# Editing a nanobody against spore coat protein Z

The starting design is a nanobody modelled against strands and loops of spore coat protein Z from Bacillales. All structures and binding outcomes here are computed, not measured.

Target: MLGSRRHDCNDVRPDREGNCEGCACSILRNAERGDMFLLLLKGTAEFLALGPGASPQPTEFKFVRFNRETCCATFTFTEQGPPRTLDFIVDCRCICALSPVSD

Starting design: EVQLLESGGGEVQPGGSLRLSCAASGFTFRKYFMSWYRQAPGKQREWVSVISVGGTTNYAESVKGRFTISRDNAKNTLYLQMSSLRAEDTAVYYCVRINMGLDEDSDTPFLYWGQGTLVTVKP

Predicted structure:
């Protein structure tokens, strides 16, 4: 079926929000700035770890904001070594699981 | 108001041990990365160690294997256990809170410094 498999042609959206469907997107839509998470990305078997080495510890991401129009979630994380804070921006639809970092 | 009060510094022989403590108040301690820095006489402040919200730790290469950072969230206290001390470890040690937010979070500085505690390792 060529030319008529457009999913968005049959899709009526009631508001300005993008197509940010799914568990992670729903959670991040209501997350507060400063909430801490581990992230499991789709297609991977382990929580995302941005540190060096063969078996780095999972990265702890601090939630900053969520863009409902683009589905982009902005986090920060602290680089190993002398502390340095970096941004991490990801499409919430690419997140398979969120694990809250708690005491 | 935010306070970081270090204690446990003093004079020690080479090869000796000390445990530094940092009593924190005025903020939700468990939600912040915490760190130790030090400043030797005539030198700039240098990073020593960091501990994350989830308890992951890292160390400057010069102290790996000799220093251990830990935290007790129930007591709002950060620790640095120092062992195998050397003369080059002589410094004022600072407890530091790391603000991991963007500028729009608050007026809070990226690094909030304690008063410092002096550690002297005899030559």

Numbering runs sequentially along each chain, without an antibody scheme. In the binder's CDR2, Ser52 and the backbones of Val53 and Gly54 hydrogen-bond to target Glu60. Binder Trp47, Val50, Ile98 and Phe110 gather around target Pro83, while Met100 in CDR3 lies across the target's strands.

Each candidate is made from the parent, the best design so far, and compared with it. All edits are to the binder.

## 1. Val53→Gly/Thr56→Val/Asn58→Tyr/Met100→Asp

Predicted affinity diminishes versus the parent. Asp100 forms a salt bridge with target Lys62 but gives up methionine's packing against target Met36, Phe77 and Thr78. Gly53 loses target Val101, while Tyr58 picks up target Gln80. Lost nonpolar contact may outweigh the gains, though no single edit can be blamed.

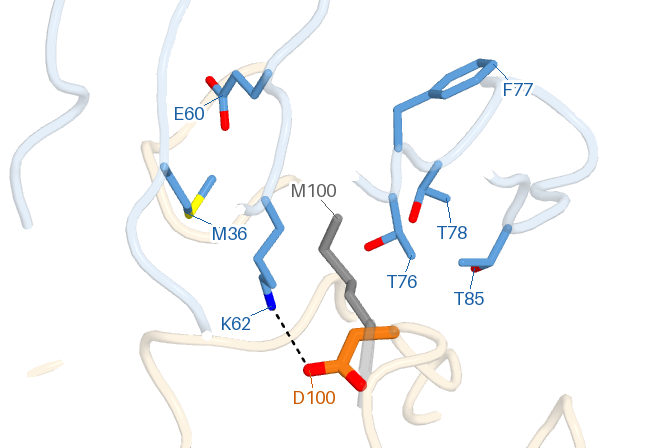
Met100→Asp near target Met36, Lys62 and Thr78, with the old side chain gray, the new one orange and target residues blue. Here and below, any dashes link polar atoms that lie close in one sampled model; the description keeps to bonds found in a majority of the models.

## 2. Val53→Asp/Asn58→Pro/Ile98→Leu/Phe110→Leu

These edits render the binder far less potent in predicted binding. The candidate cannot be placed reliably on the target. Asp53 would bring negative charge near target Glu60, and both leucines replace side chains that touch target Pro83, so several causes are plausible.

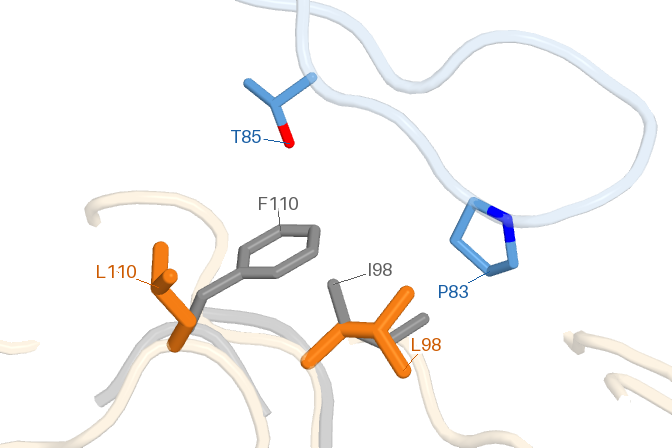
Phe110→Leu/Ile98→Leu laid onto the parent's pose, beside target Pro83 and Thr85.

## 3. Thr56→Val

The computed outcome for target engagement is essentially no change. Threonine and valine are similar in shape and both rest against target Gln57, suggesting that the hydroxyl matters little in this parent. Thr56 stays.

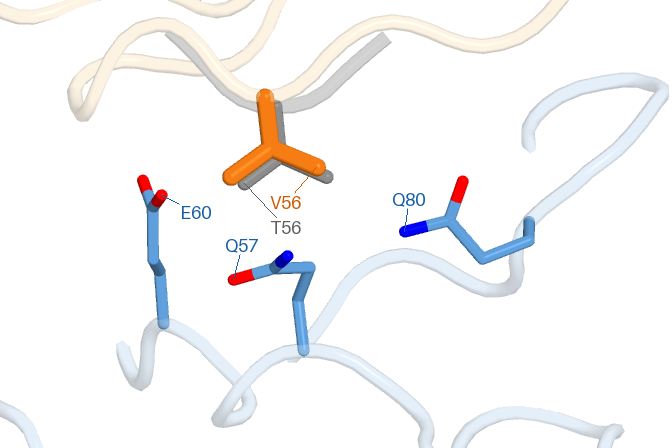
Thr56→Val with target Gln57, Glu60 and Gln80.

## 4. Gly54→Trp

Predicted affinity holds at about the parent's level. Tryptophan keeps the backbone hydrogen bond to target Glu60 and spreads over target Met36, Phe37, Leu38, Pro100 and Val101. The contacts do not explain why this extra packing brings no benefit, and the edit is not kept.

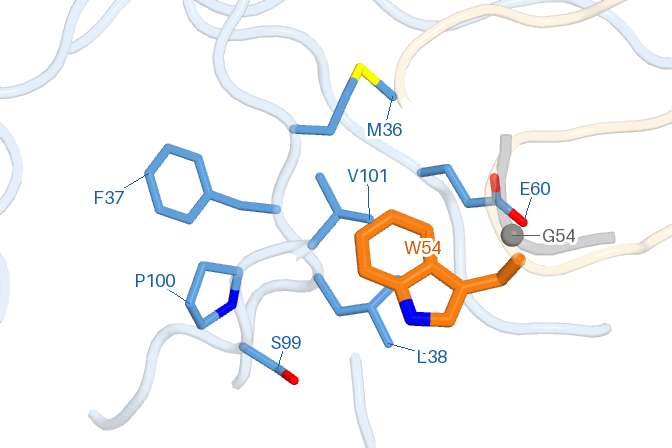
Gly54→Trp with target Met36, Phe37, Leu38, Glu60, Pro100 and Val101.

## 5. Ser52→His/Ile98→Phe/Met100→Gln/Asp105→Tyr

This set makes the modelled binder much less potent. No dependable binding geometry emerges. Larger rings may crowd the places where Ser52 meets target Glu60 and Ile98 meets target Pro83, but their effects cannot be separated from those of the other edits.

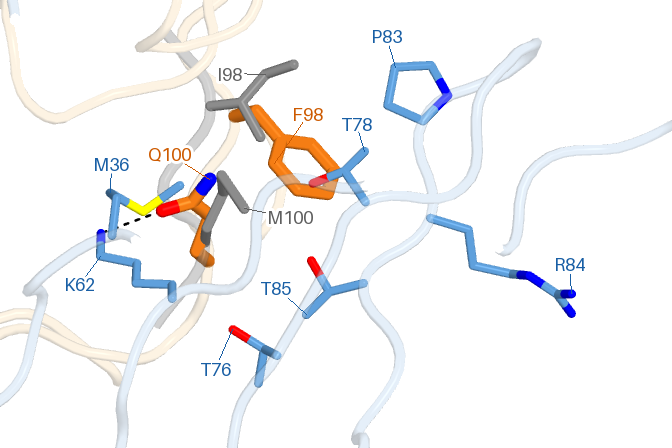
Met100→Gln/Ile98→Phe with target Met36, Lys62, Thr78 and Pro83.

## 6. Ser52→Lys/Gly54→Asn/Gly101→Trp/Asp105→Leu

The predicted outcome for engagement is a large loss. The binder's placement is too uncertain to read new contacts. Lys52 removes the hydroxyl that bonds to target Glu60, and Trp101 adds bulk where glycine only grazes target Lys62. Either could contribute.

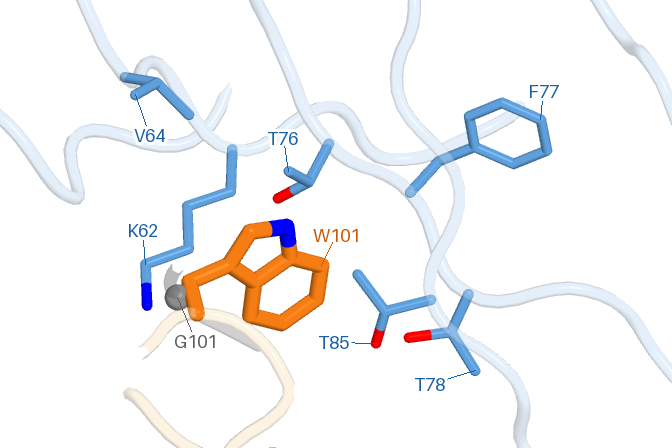
Gly101→Trp superimposed on the parent's pose, near target Lys62, Val64 and Thr76.

## 7. Val53→Lys

Expected affinity falls far below the parent's. Valine rests on target Val101 while its backbone bonds to target Glu60; with lysine, no convincing complex forms. A long, charged side chain seems ill suited to this nonpolar spot, despite the nearby glutamate.

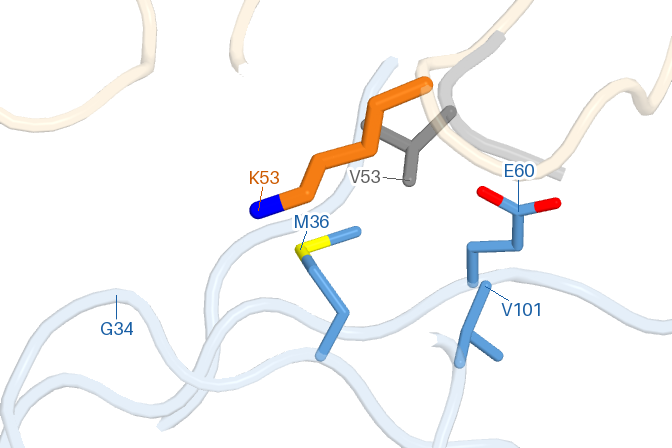
Val53→Lys with target Met36, Glu60 and Val101.

## 8. Ser35→Gly

The edit leaves the binder neither more nor less potent in the prediction. A marginal touch on target Pro83 disappears. Elsewhere, binder Asp103 gains a salt bridge with target Arg65, and binder Arg30 stops packing against target Asp103. The serine appears dispensable, but the parent stands.

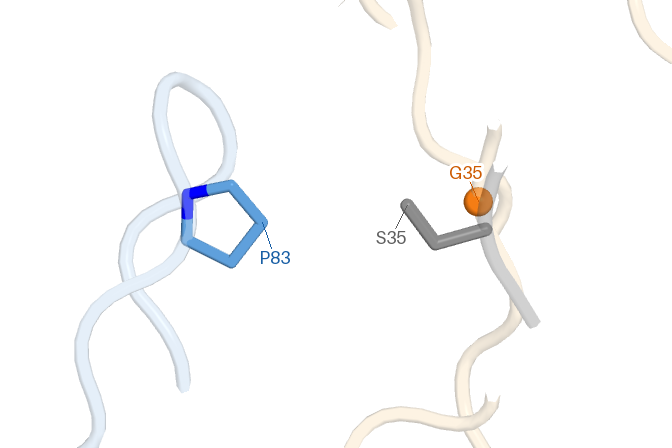
Ser35→Gly beside target Pro83.

## 9. Leu102→Pro

The modelled outcome for engagement is an improvement, and this candidate becomes the parent. Leucine lies against target Val64 and Thr76, whereas proline meets target Arg33. Binder Val50 also loses its packing on target Pro83. Proline restricts the backbone and may hold CDR3 in a favorable shape, though the contacts alone do not establish this.

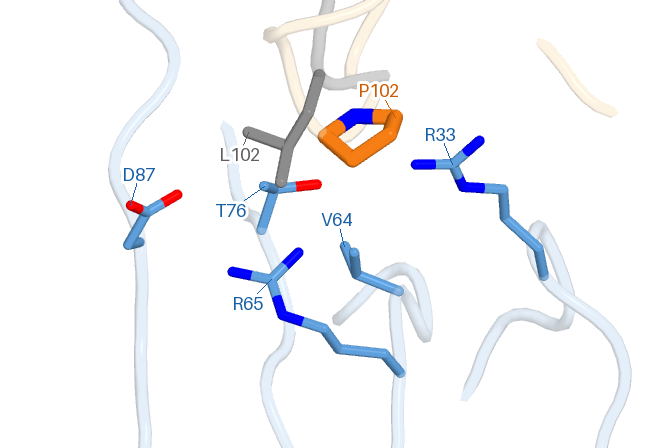
Leu102→Pro with target Arg33, Val64 and Thr76.

## 10. Val53→Leu

Predicted affinity drops sharply versus the parent. Leucine keeps the contact with target Met36 and the backbone bond to target Glu60, but loses target Val101. Together with the lysine result, this suggests that the site needs valine's compact, branched shape as well as its nonpolar character.

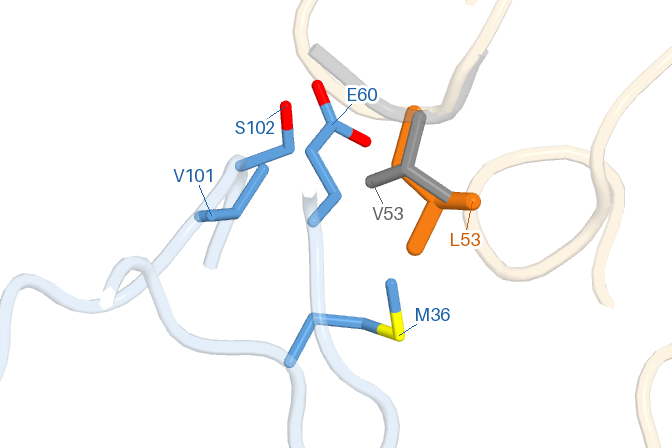
Val53→Leu with target Met36, Glu60 and Val101.

## 11. Gly54→Ser/Asn58→Val/Ile98→Gly/Pro109→Ser

These edits render computed binding far weaker. The candidate finds no trustworthy position on the target. Gly98 removes a side chain that touches target Pro83 and, with Ser109, could loosen CDR3. Position 54 tolerates tryptophan, so serine's size is an unlikely cause.

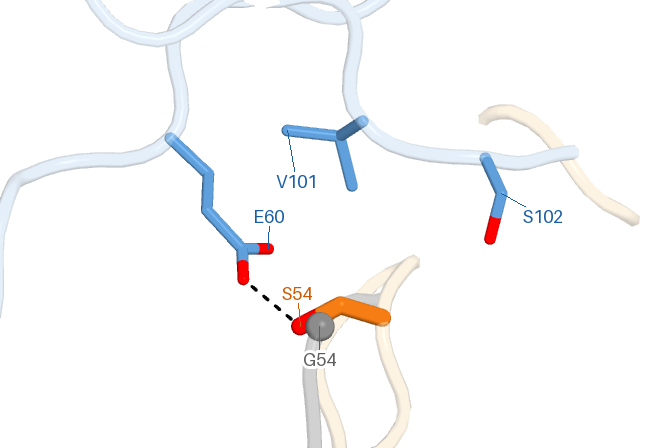
Gly54→Ser with target Glu60, Val101 and Ser102.

## 12. Asn99→Ser

The predicted outcome for engagement is a gain, and Ser99 joins Pro102 in the parent. Asparagine only brushes target Lys62 and Thr85, while serine allows a backbone hydrogen bond to Thr85. Binder Phe33, Val50 and Thr56 all gain contact with target Gln80, although Met100 leaves target Phe77. The smaller residue may let the whole interface reseat.

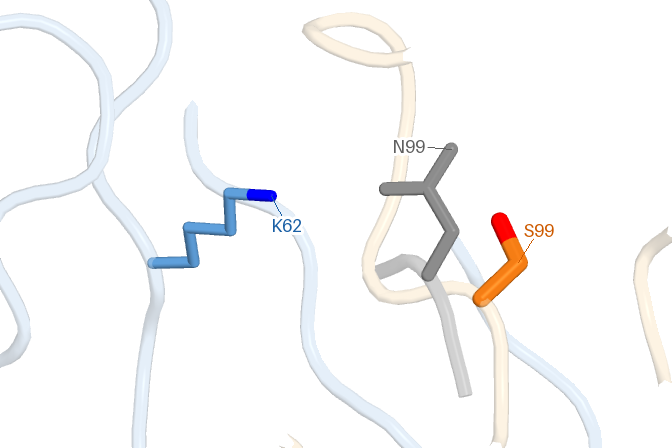
Asn99→Ser beside target Lys62.

## 13. Met100→Leu

Modelled affinity is greatly diminished versus the parent. Leucine retains target Lys62 and the backbone bond to target Thr76 but loses target Met36. The newly gained contacts with target Gln80 vanish too. In this parent, the shorter, branched side chain apparently disturbs how the binder sits.

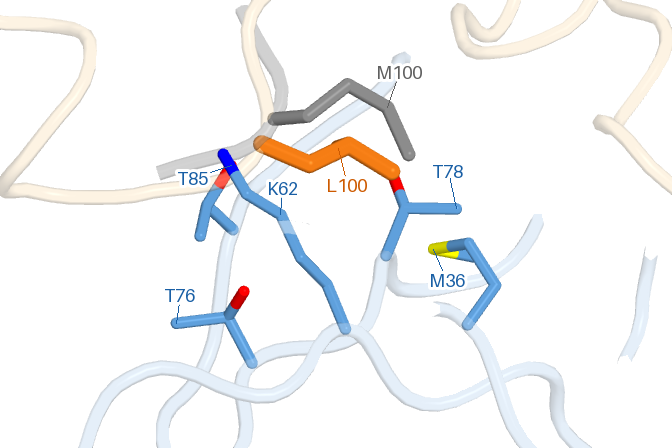
Met100→Leu with target Met36, Lys62 and Thr76.

## 14. Ser52→Asp

The edit is predicted to make the binder far less potent. Serine hydrogen-bonds to target Glu60, whereas the aspartate candidate has no reliable docking arrangement. Replacing a hydrogen-bond donor with a carboxylate probably sets two negative charges against each other.

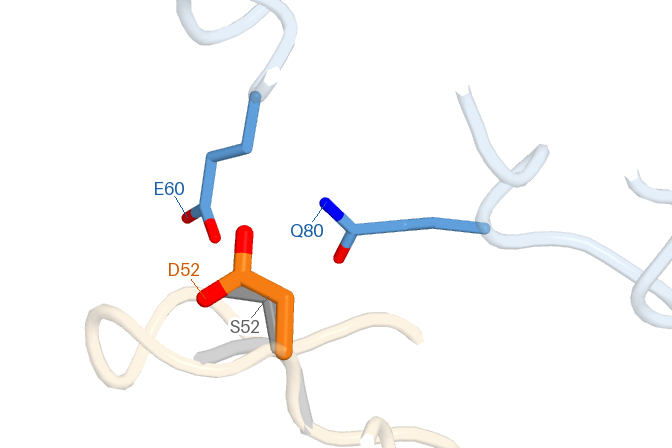
Ser52→Asp laid onto the parent's pose, near target Glu60 and Gln80.

## 15. Val50→Ile/Ile98→Val/Met100→Leu/Ser106→Phe

The computed outcome for engagement is an improvement, and all four edits pass into the parent. Ile50 reaches target Pro83 as well as Gln80, Val98 stays on that proline, and Phe106 makes no lasting target contact. Leu100 now lies against target Met36 and Thr78. Binder Pro102 trades packing on target Val64 for a backbone bond to target Lys62.

Met100→Leu alone is strongly unfavorable, so its fit seems to depend on the accompanying edits. Redistributing bulk around target Pro83 may accommodate it, but no edit can be credited individually.

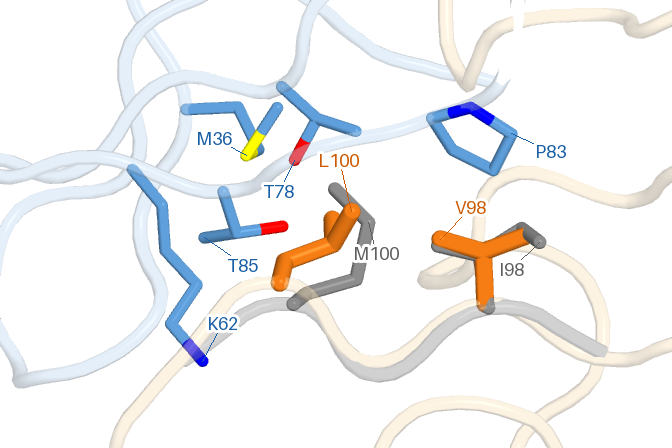
Met100→Leu/Ile98→Val with target Met36, Lys62, Thr78 and Pro83.

## 16. Phe33→Ser/Asn58→Ser/Leu100→Gln/Phe110→Ser

Predicted affinity falls steeply from the parent's. Phe33 covers target Glu60, Thr78 and Gln80, and Phe110 covers target Pro83 and Arg84; neither replacement serine holds a contact. Ser58 loses a hydrogen bond to the backbone of target Gln80, while Gln100 still reaches target Met36. Binder Trp47 loses its bond to target Gly81, as do binder Pro102 and Asp103 to target Lys62. Removing the aromatic rings is a likely cause, though not an isolated one.

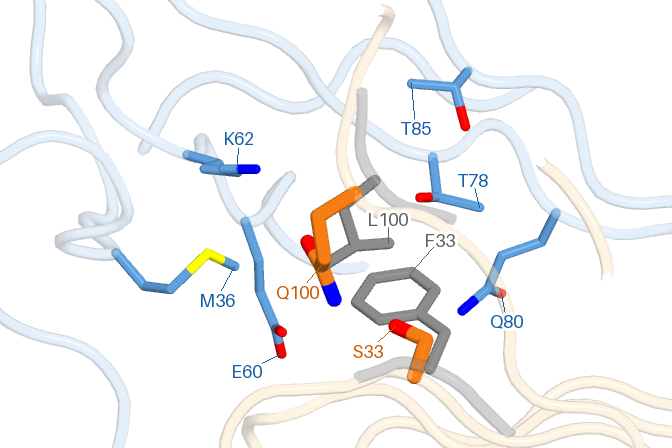
Leu100→Gln/Phe33→Ser with target Met36, Glu60, Thr78 and Gln80.

## The final design and what the target wants

Candidate 15 is the best overall, with far better predicted binding than the start and a confidently modelled interface. It carries Val50→Ile/Ile98→Val/Asn99→Ser/Met100→Leu/Leu102→Pro/Ser106→Phe.

Final design: EVQLLESGGGEVQPGGSLRLSCAASGFTFRKYFMSWYRQAPGKQREWVSIISVGGTTNYAESVKGRFTISRDNAKNTLYLQMSSLRAEDTAVYYCVRVSLGPDEDFDTPFLYWGQGTLVTVKP

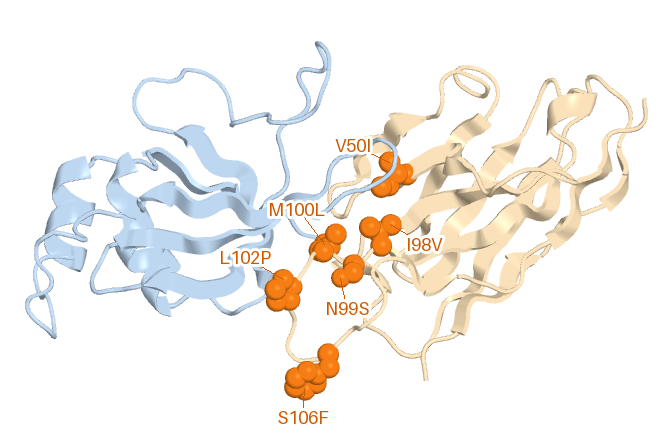
The whole final complex, with the target pale blue, the binder pale orange and side chains that differ from the start as orange spheres.

The predictions favor a binder that holds target Glu60 through a small hydrogen-bond donor, Ser52, and the backbone at positions 53 and 54, with a compact Val53 against target Met36 and Val101. Around the target loop from Gln80 to Arg84, they favor aromatic and aliphatic side chains: binder Phe33, Tyr37, Trp47, Ile50, Val98 and Phe110, supported by a hydrogen bond from Asn58.

In CDR3, a small Ser99 and a rigid Pro102 each improve predicted binding as single edits, and in the final design their backbones bond to target Thr85 and Lys62, respectively. Binder Asp103 pairs with that same lysine. Position 100 appears to want a nonpolar side chain that reaches target Met36, with leucine succeeding only alongside other edits.

The predictions argue against aspartate at binder position 52, lysine or leucine at 53 and, less certainly, stripping the rings from 33 and 110. Extra contact alone, as with Trp54, need not improve predicted affinity.